# Designing a Minibinder for a Bacterial YdhG-like Protein

The target was a YdhG-like domain-containing protein from bacteria.

Target sequence: MAQIVPTELQTDINCQVLDHVKGLSAHSDIVEALGAAMNPLGDVQFFCPDPQQYLYAVASTKGIIIALAVGMNTIGFRLDDRMKERALVSGGAAYPECGKQWVSFTLFQNDWPKVDIEFWARKAYVAARELER

Starting binder sequence: MPAEQLRRFEWIGRFFRRKRDYLEAHPEARFLGEDGRVVTAIEAFEAFERAYREFLASGASPEAVERARRIYEFLREVVENVRQRAR

All structures and binding effects described here were predicted by computation, and none was measured in the laboratory.

## The first helix and first strand

The first design carried R14E, in the binder's first helix, where Arg14 formed a salt bridge with target Asp29. The variant was predicted to bind about as strongly as the starting design, and it was not kept. Glu14 rested against target His27 instead. Since even reversing the charge made little difference, the salt bridge probably contributed little.

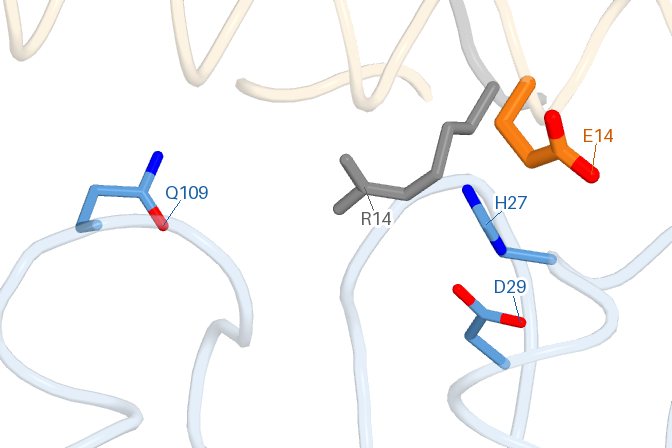
R14E near target His27, Asp29 and Gln109, with the old side chain in gray, the new one in orange and target residues in blue. Here and below, any dashes link polar atoms that lie close in one sampled model; a bond that most other predictions lack is treated as absent in the text.

W11Q replaced binder Trp11, which lay against target His27, Asp29, Ile30, Leu107 and Phe108 and hydrogen-bonded to His27 and the backbone of Met72. The prediction classed this substitution as affinity-lowering. The variant could not be placed reliably on the target. Glutamine can donate a hydrogen bond, but it probably could not replace the broad surface of the indole ring.

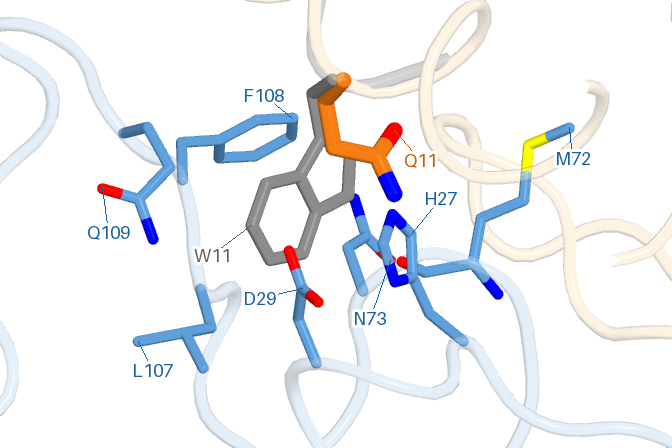
W11Q laid onto the earlier design's pose, near target His27, Asp29, Met72 and Phe108.

G33D added a side chain in the binder's first strand, where Gly33 only grazed target Met72 and Asn73. The computed outcome was a more stable complex, and this became the best design so far. Asp33 touched the same residues just as lightly, so the contacts did not explain the gain.

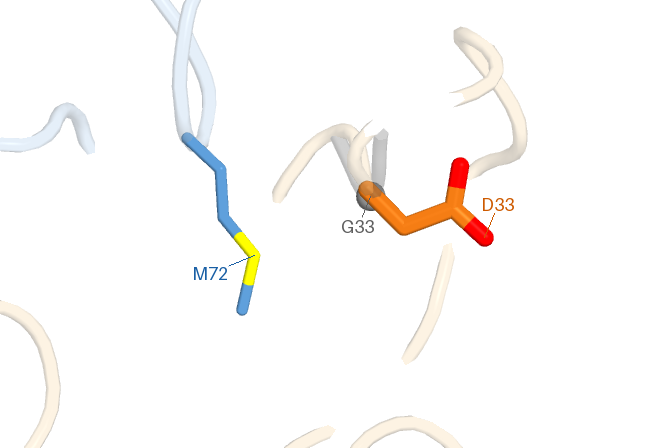
G33D beside target Met72.

With Asp33 in place, I12T altered a helix residue that leaned on target Met72. Once threonine was introduced, the binder was predicted to hold the target more tightly, and I12T was carried forward too. Thr12 still met Met72, while binder Phe15 lost its contact with target Ala26. A smaller, more polar side chain may have suited this site, although no new contact accounted for the improvement.

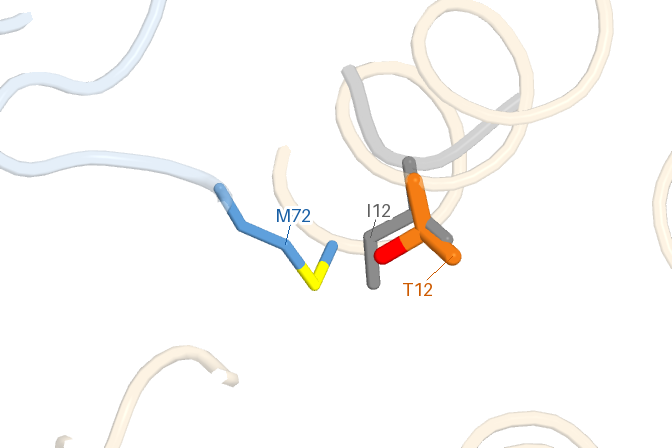
I12T beside target Met72.

## The helix face against the target loops

K19R changed binder Lys19, which touched target Ser25, Ala26, His27 and Tyr54 and hydrogen-bonded to Ser28 and the backbones of Ala26 and Tyr54. Predicted affinity fell sharply relative to the best design so far. Arg19 bonded to the backbones of target Ala26, Gln53 and Tyr54, but lost the Ser28 bond and kept close packing only with Tyr54. Positive charge alone seemed insufficient: the flat guanidinium group probably fitted between these loops less well than lysine's compact ammonium group.

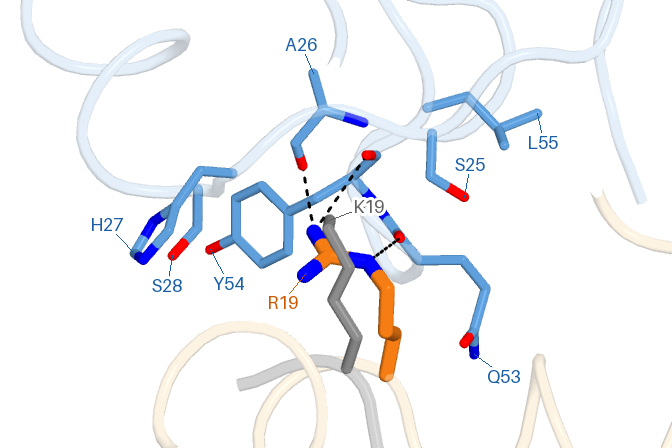
K19R among target Ser25, Ala26, Ser28, Gln53 and Tyr54.

K19Y put an aromatic ring in place of the same lysine, between target Ala26 and Tyr54. The result was much poorer predicted binding. No dependable model of the complex emerged. A bulky, neutral tyrosine was presumably unable to reproduce lysine's hydrogen bonds to the surrounding oxygen atoms.

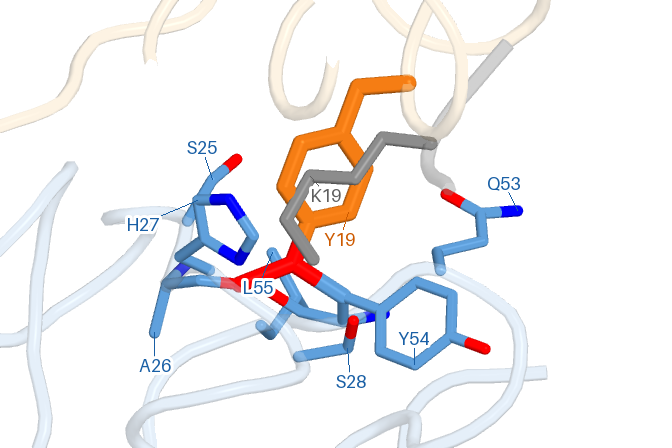
K19Y among target Ala26, His27, Ser28 and Tyr54.

W11A/F15D replaced two aromatic binder residues. Trp11 now contacted target His27, Ile30, Met72, Phe108 and Trp112, and Phe15 lay against His27 and Met72. The variant was expected to bind far less strongly, and its position on the target was uncertain. Removing both rings and placing a charge near a methionine probably dismantled a hydrophobic patch, but the effects of the two substitutions could not be separated.

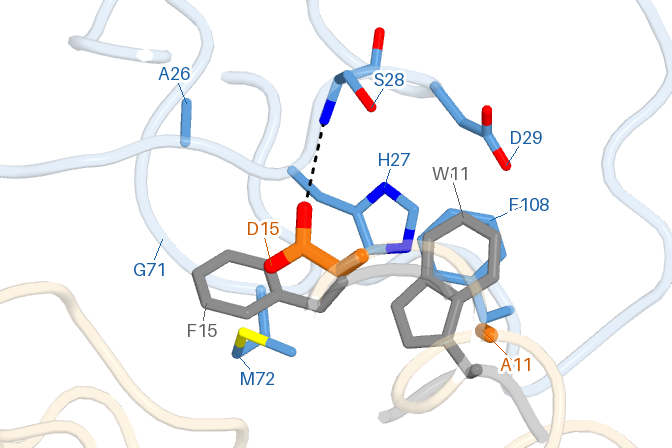
W11A/F15D near target Ala26, His27, Met72 and Phe108.

R8Y/K19T changed binder Arg8, which rested on target Phe108, together with Lys19, which bridged the loops bearing target Ala26 and Tyr54. The pair was computed to be affinity-lowering. Tyr8 kept the Phe108 contact, whereas Thr19 touched only Tyr54. Binder Phe15 regained target Ala26, but binder Trp11 lost its backbone hydrogen bond to target His27. Threonine was probably too short to reach lysine's partners, though the contribution of R8Y remained unknown.

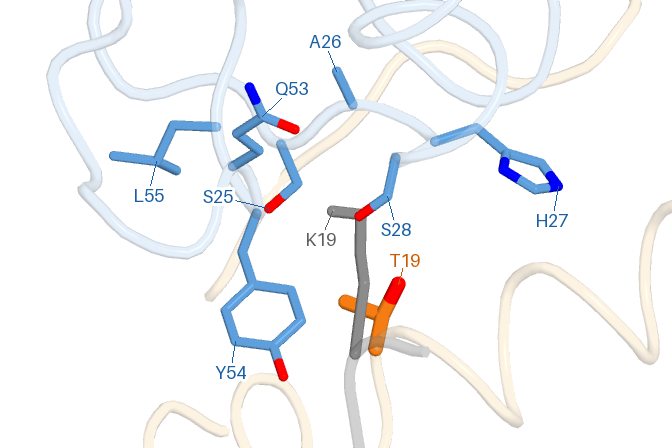
The K19T substitution of R8Y/K19T, near target Ala26, Ser28 and Tyr54.

## The first strand and the neighboring helix turns

F31R replaced binder Phe31, a strand residue seated against target Ser25 and Met72. In the model, it greatly destabilized the complex. No trustworthy binding arrangement was found. A flexible, charged side chain was probably a poor substitute for a nonpolar ring beside the methionine.

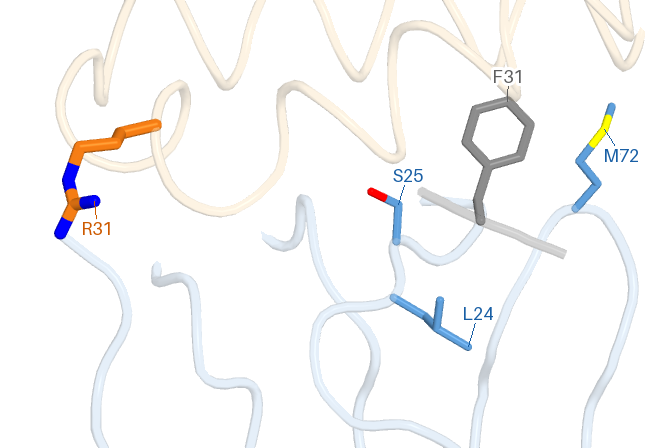
F31R laid onto the earlier design's pose, near target Leu24, Ser25 and Met72.

R18Y/Y22K altered successive turns of the binder helix. Arg18 touched target Ser28 and formed salt bridges with Asp29 and Glu32, while binder Tyr22 lay on target Tyr54 and Leu55. With both substitutions made, the binder was predicted to hold the target much more loosely. Tyr18 met target His27 and Ser28 and hydrogen-bonded to Asp29, but Lys22 merely brushed target Gln53. Binder Lys19 also lost its packing with target Ala26 and its bond to Ser28. Lost charge pairing and lost aromatic packing may both have contributed.

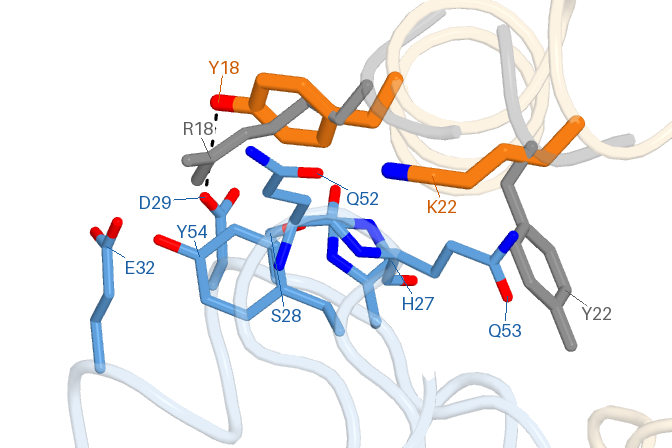
R18Y/Y22K near target Ser28, Asp29, Glu32, Gln53 and Tyr54.

Y22R changed only the binder tyrosine that covered target Tyr54 and Leu55. Predicted affinity went down. Arg22 hydrogen-bonded to target Ser25 and touched Gln53 and Leu55, but no longer met Tyr54. The new polar contact apparently did not repay the loss of contact between the two aromatic residues.

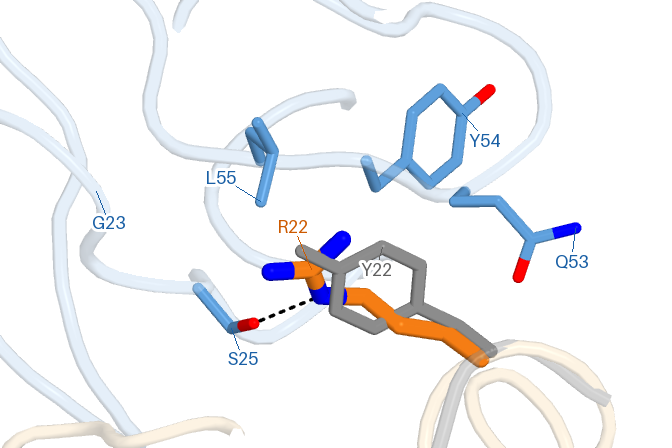
Y22R near target Ser25, Gln53, Tyr54 and Leu55.

R14S/K19Y replaced binder Arg14, which now touched target His27 as well as pairing with Asp29, and binder Lys19, with its bonds to target Ala26, Ser28 and Tyr54. The net result was much poorer computed binding, with no well-defined complex. K19Y had behaved similarly alone and position 14 had tolerated glutamate, so the tyrosine was the likelier cause.

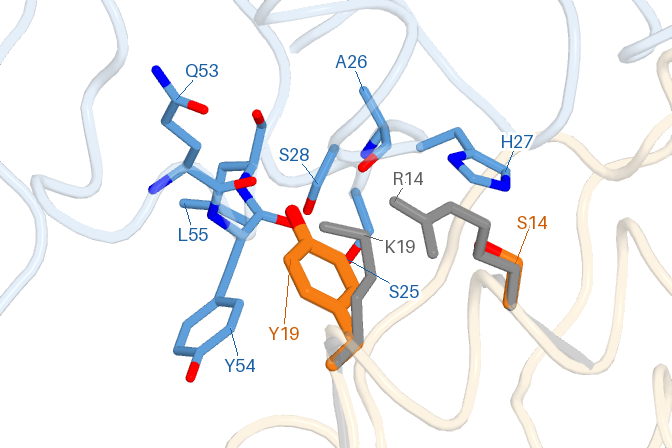
R14S/K19Y laid onto the earlier design's pose, near target Ala26, His27, Ser28 and Tyr54.

R18E reversed the charge of the binder residue paired with target Asp29 and Glu32. This variant was predicted to bind less strongly. Glu18 hydrogen-bonded to the side chain and backbone of target Ser28, but the salt bridges disappeared, and binder Lys19 lost its Ser28 bond and Ala26 packing. Repulsion from the acidic target residues and disturbance of the lysine were both plausible causes. Compared with R14E, this showed that two arginines pairing with the same aspartate need not matter equally.

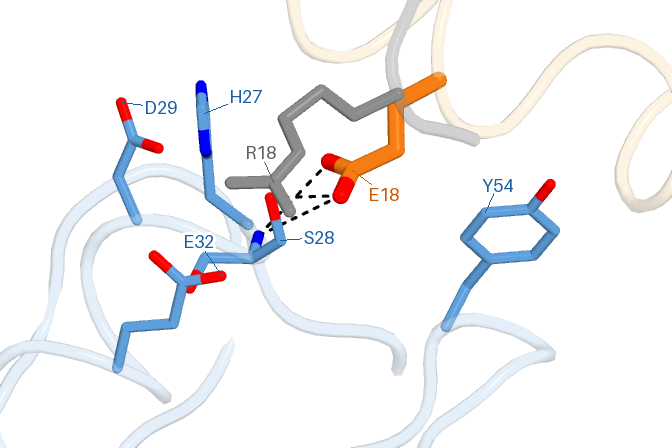
R18E near target Ser28, Asp29 and Glu32.

F31L placed a smaller hydrophobic residue where binder Phe31 met target Ser25 and Met72. The modelled outcome was a far less stable complex. Leu31 kept Met72 but lost Ser25. Binder Val38 gained a contact with target Leu24, while binder Lys19 lost its packing with target Ala26. Taken with F31R, this suggested that the site needed the size and flat shape of the ring as well as its nonpolar character.

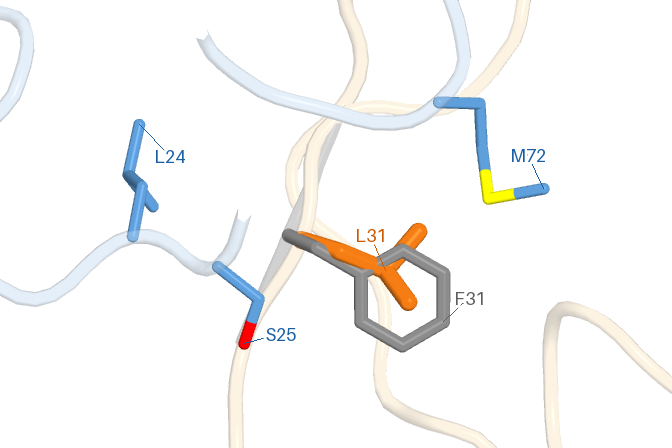
F31L near target Leu24, Ser25 and Met72.

## The binder loops and the interface rim

R30S shortened a binder loop residue whose main chain hydrogen-bonded to that of target Ser25. It left the predicted stability of the complex about the same and was not kept. Ser30 made the same bond, and binder Phe15 regained contact with target Ala26. The tolerance probably arose because a bond between backbones does not require a particular side chain.

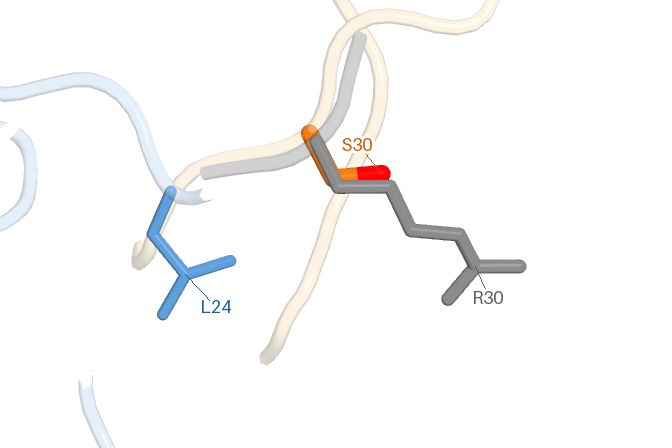
R30S near target Leu24.

D21E/D35R changed binder Asp21, a helix residue in marginal contact with target Tyr54, and binder Asp35, a loop residue with no consistent target contact. Once the pair was introduced, the binder was predicted to bind more tightly, and both substitutions joined G33D and I12T in the best design so far. Glu21 still only skimmed Tyr54, and Arg35 found no lasting partner, so the contacts offered no explanation. Glutamate's greater helix propensity or the shift in net charge might have helped, but neither substitution was tested alone.

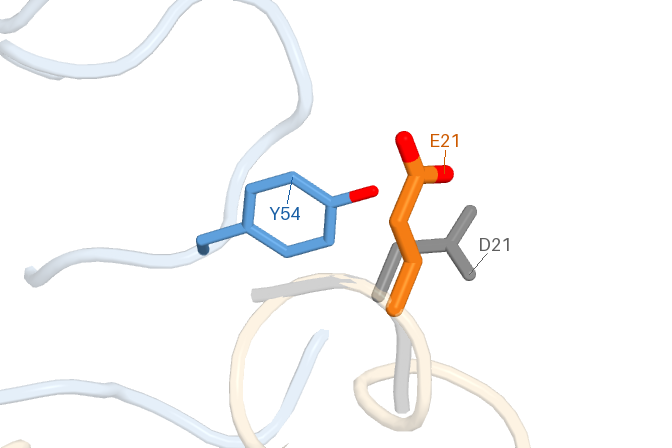
The D21E substitution of D21E/D35R, beside target Tyr54.

## The center of the helix face

R18Y/K19Q replaced adjacent residues of this updated binder. Arg18 paired with target Asp29 and Glu32. Binder Lys19 now lay against target Ser25, Ala26 and Tyr54 and hydrogen-bonded to Ser28 and the backbones of Ala26 and Gln53. Computed affinity dropped steeply. Tyr18 touched Ser28 and Tyr54 without salt bridges, while Gln19 rested on Tyr54 and bonded to its backbone and that of Ala26. Neutral residues probably could not stand in for positive charges facing carboxylates and backbone carbonyls, although the share of each substitution was unresolved.

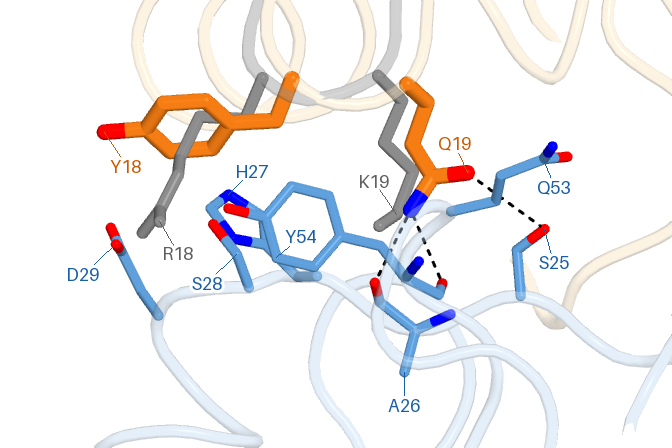
R18Y/K19Q near target Ala26, Ser28, Asp29 and Tyr54.

K19R was then made in the updated binder, again replacing the lysine between target Ala26 and Tyr54. The verdict was once more much poorer predicted binding. Arg19 made the same contacts as in the earlier K19R design. Binder Phe15 and Tyr22 gained contacts with target Ser25 and Gln53, respectively, but binder Arg18 lost target Glu32, Tyr22 lost target Tyr54, and Arg30 lost its backbone bond to target Ser25. The larger side chain appeared to be accommodated at its neighbors' expense.

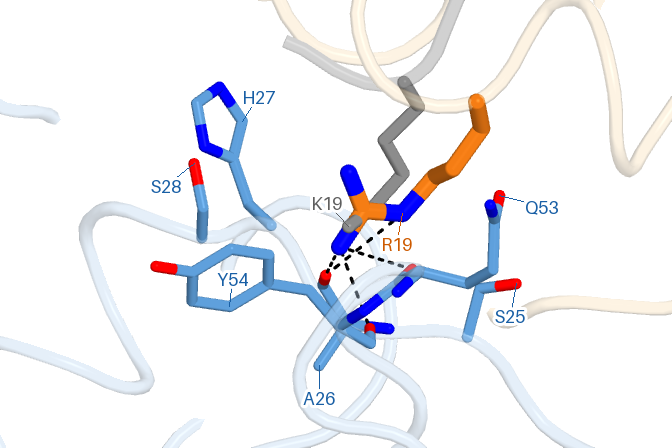
K19R near target Ser25, Ala26, Gln53 and Tyr54.

W11Y exchanged one aromatic residue for another where binder Trp11 touched target His27, Asp29, Ile30, Phe108 and Trp112. The variant was predicted to bind far less strongly. Tyr11 preserved the hydrogen bonds to target His27 and the Met72 backbone and gained packing with Met72, but no longer reached Ile30 or Trp112. Farther along the helix, binder Arg18 traded its salt bridge with target Glu32 for a bond to Ser28, and binder Lys19 lost its Ser28 bond and Ala26 packing. As with glutamine and alanine, the likely shortfall was the missing breadth of the indole.

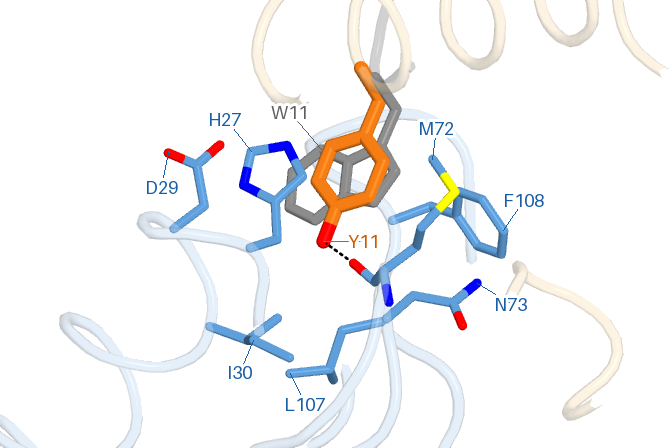
W11Y near target His27, Asp29, Ile30, Met72 and Phe108.

## The interface as a whole

The best design overall carried I12T/D21E/G33D/D35R. It was predicted to bind far better than the starting design, and its interface was modelled with confidence.

Final binder sequence: MPAEQLRRFEWTGRFFRRKREYLEAHPEARFLDERGRVVTAIEAFEAFERAYREFLASGASPEAVERARRIYEFLREVVENVRQRAR

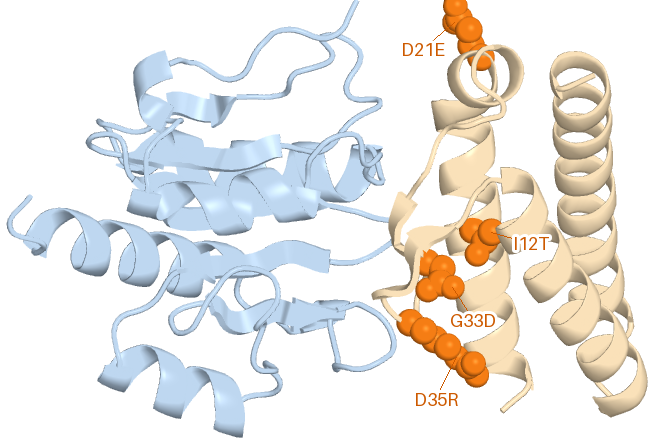
The final complex, with the target in pale blue, the binder in pale orange and the side chains that differ from the start as orange spheres.

The predictions favored a binder built around Trp11, Lys19 and Phe31. Position 11 called for a broad indole spanning target His27, Ile30 and Phe108, position 19 for a lysine bonding into the loops around target Ala26 and Tyr54, and position 31 for an aromatic ring across target Ser25 and Met72. In support, they favored a positive side chain at binder position 18, facing target Asp29 and Glu32, and an aromatic one at position 22, over target Tyr54 and Leu55. Binder Phe15 also lay in the interface, but its importance was never isolated.

The predicted gains came from around these anchors: threonine at binder position 12, aspartate at 33, and glutamate at 21 together with arginine at 35. Positions 14 and 30 each tolerated a very different side chain. The changes to avoid were an acidic residue at 18, a basic one at 22, and replacement of any of the three anchors, where even the conservative substitutions W11Y, K19R and F31L carried large predicted costs.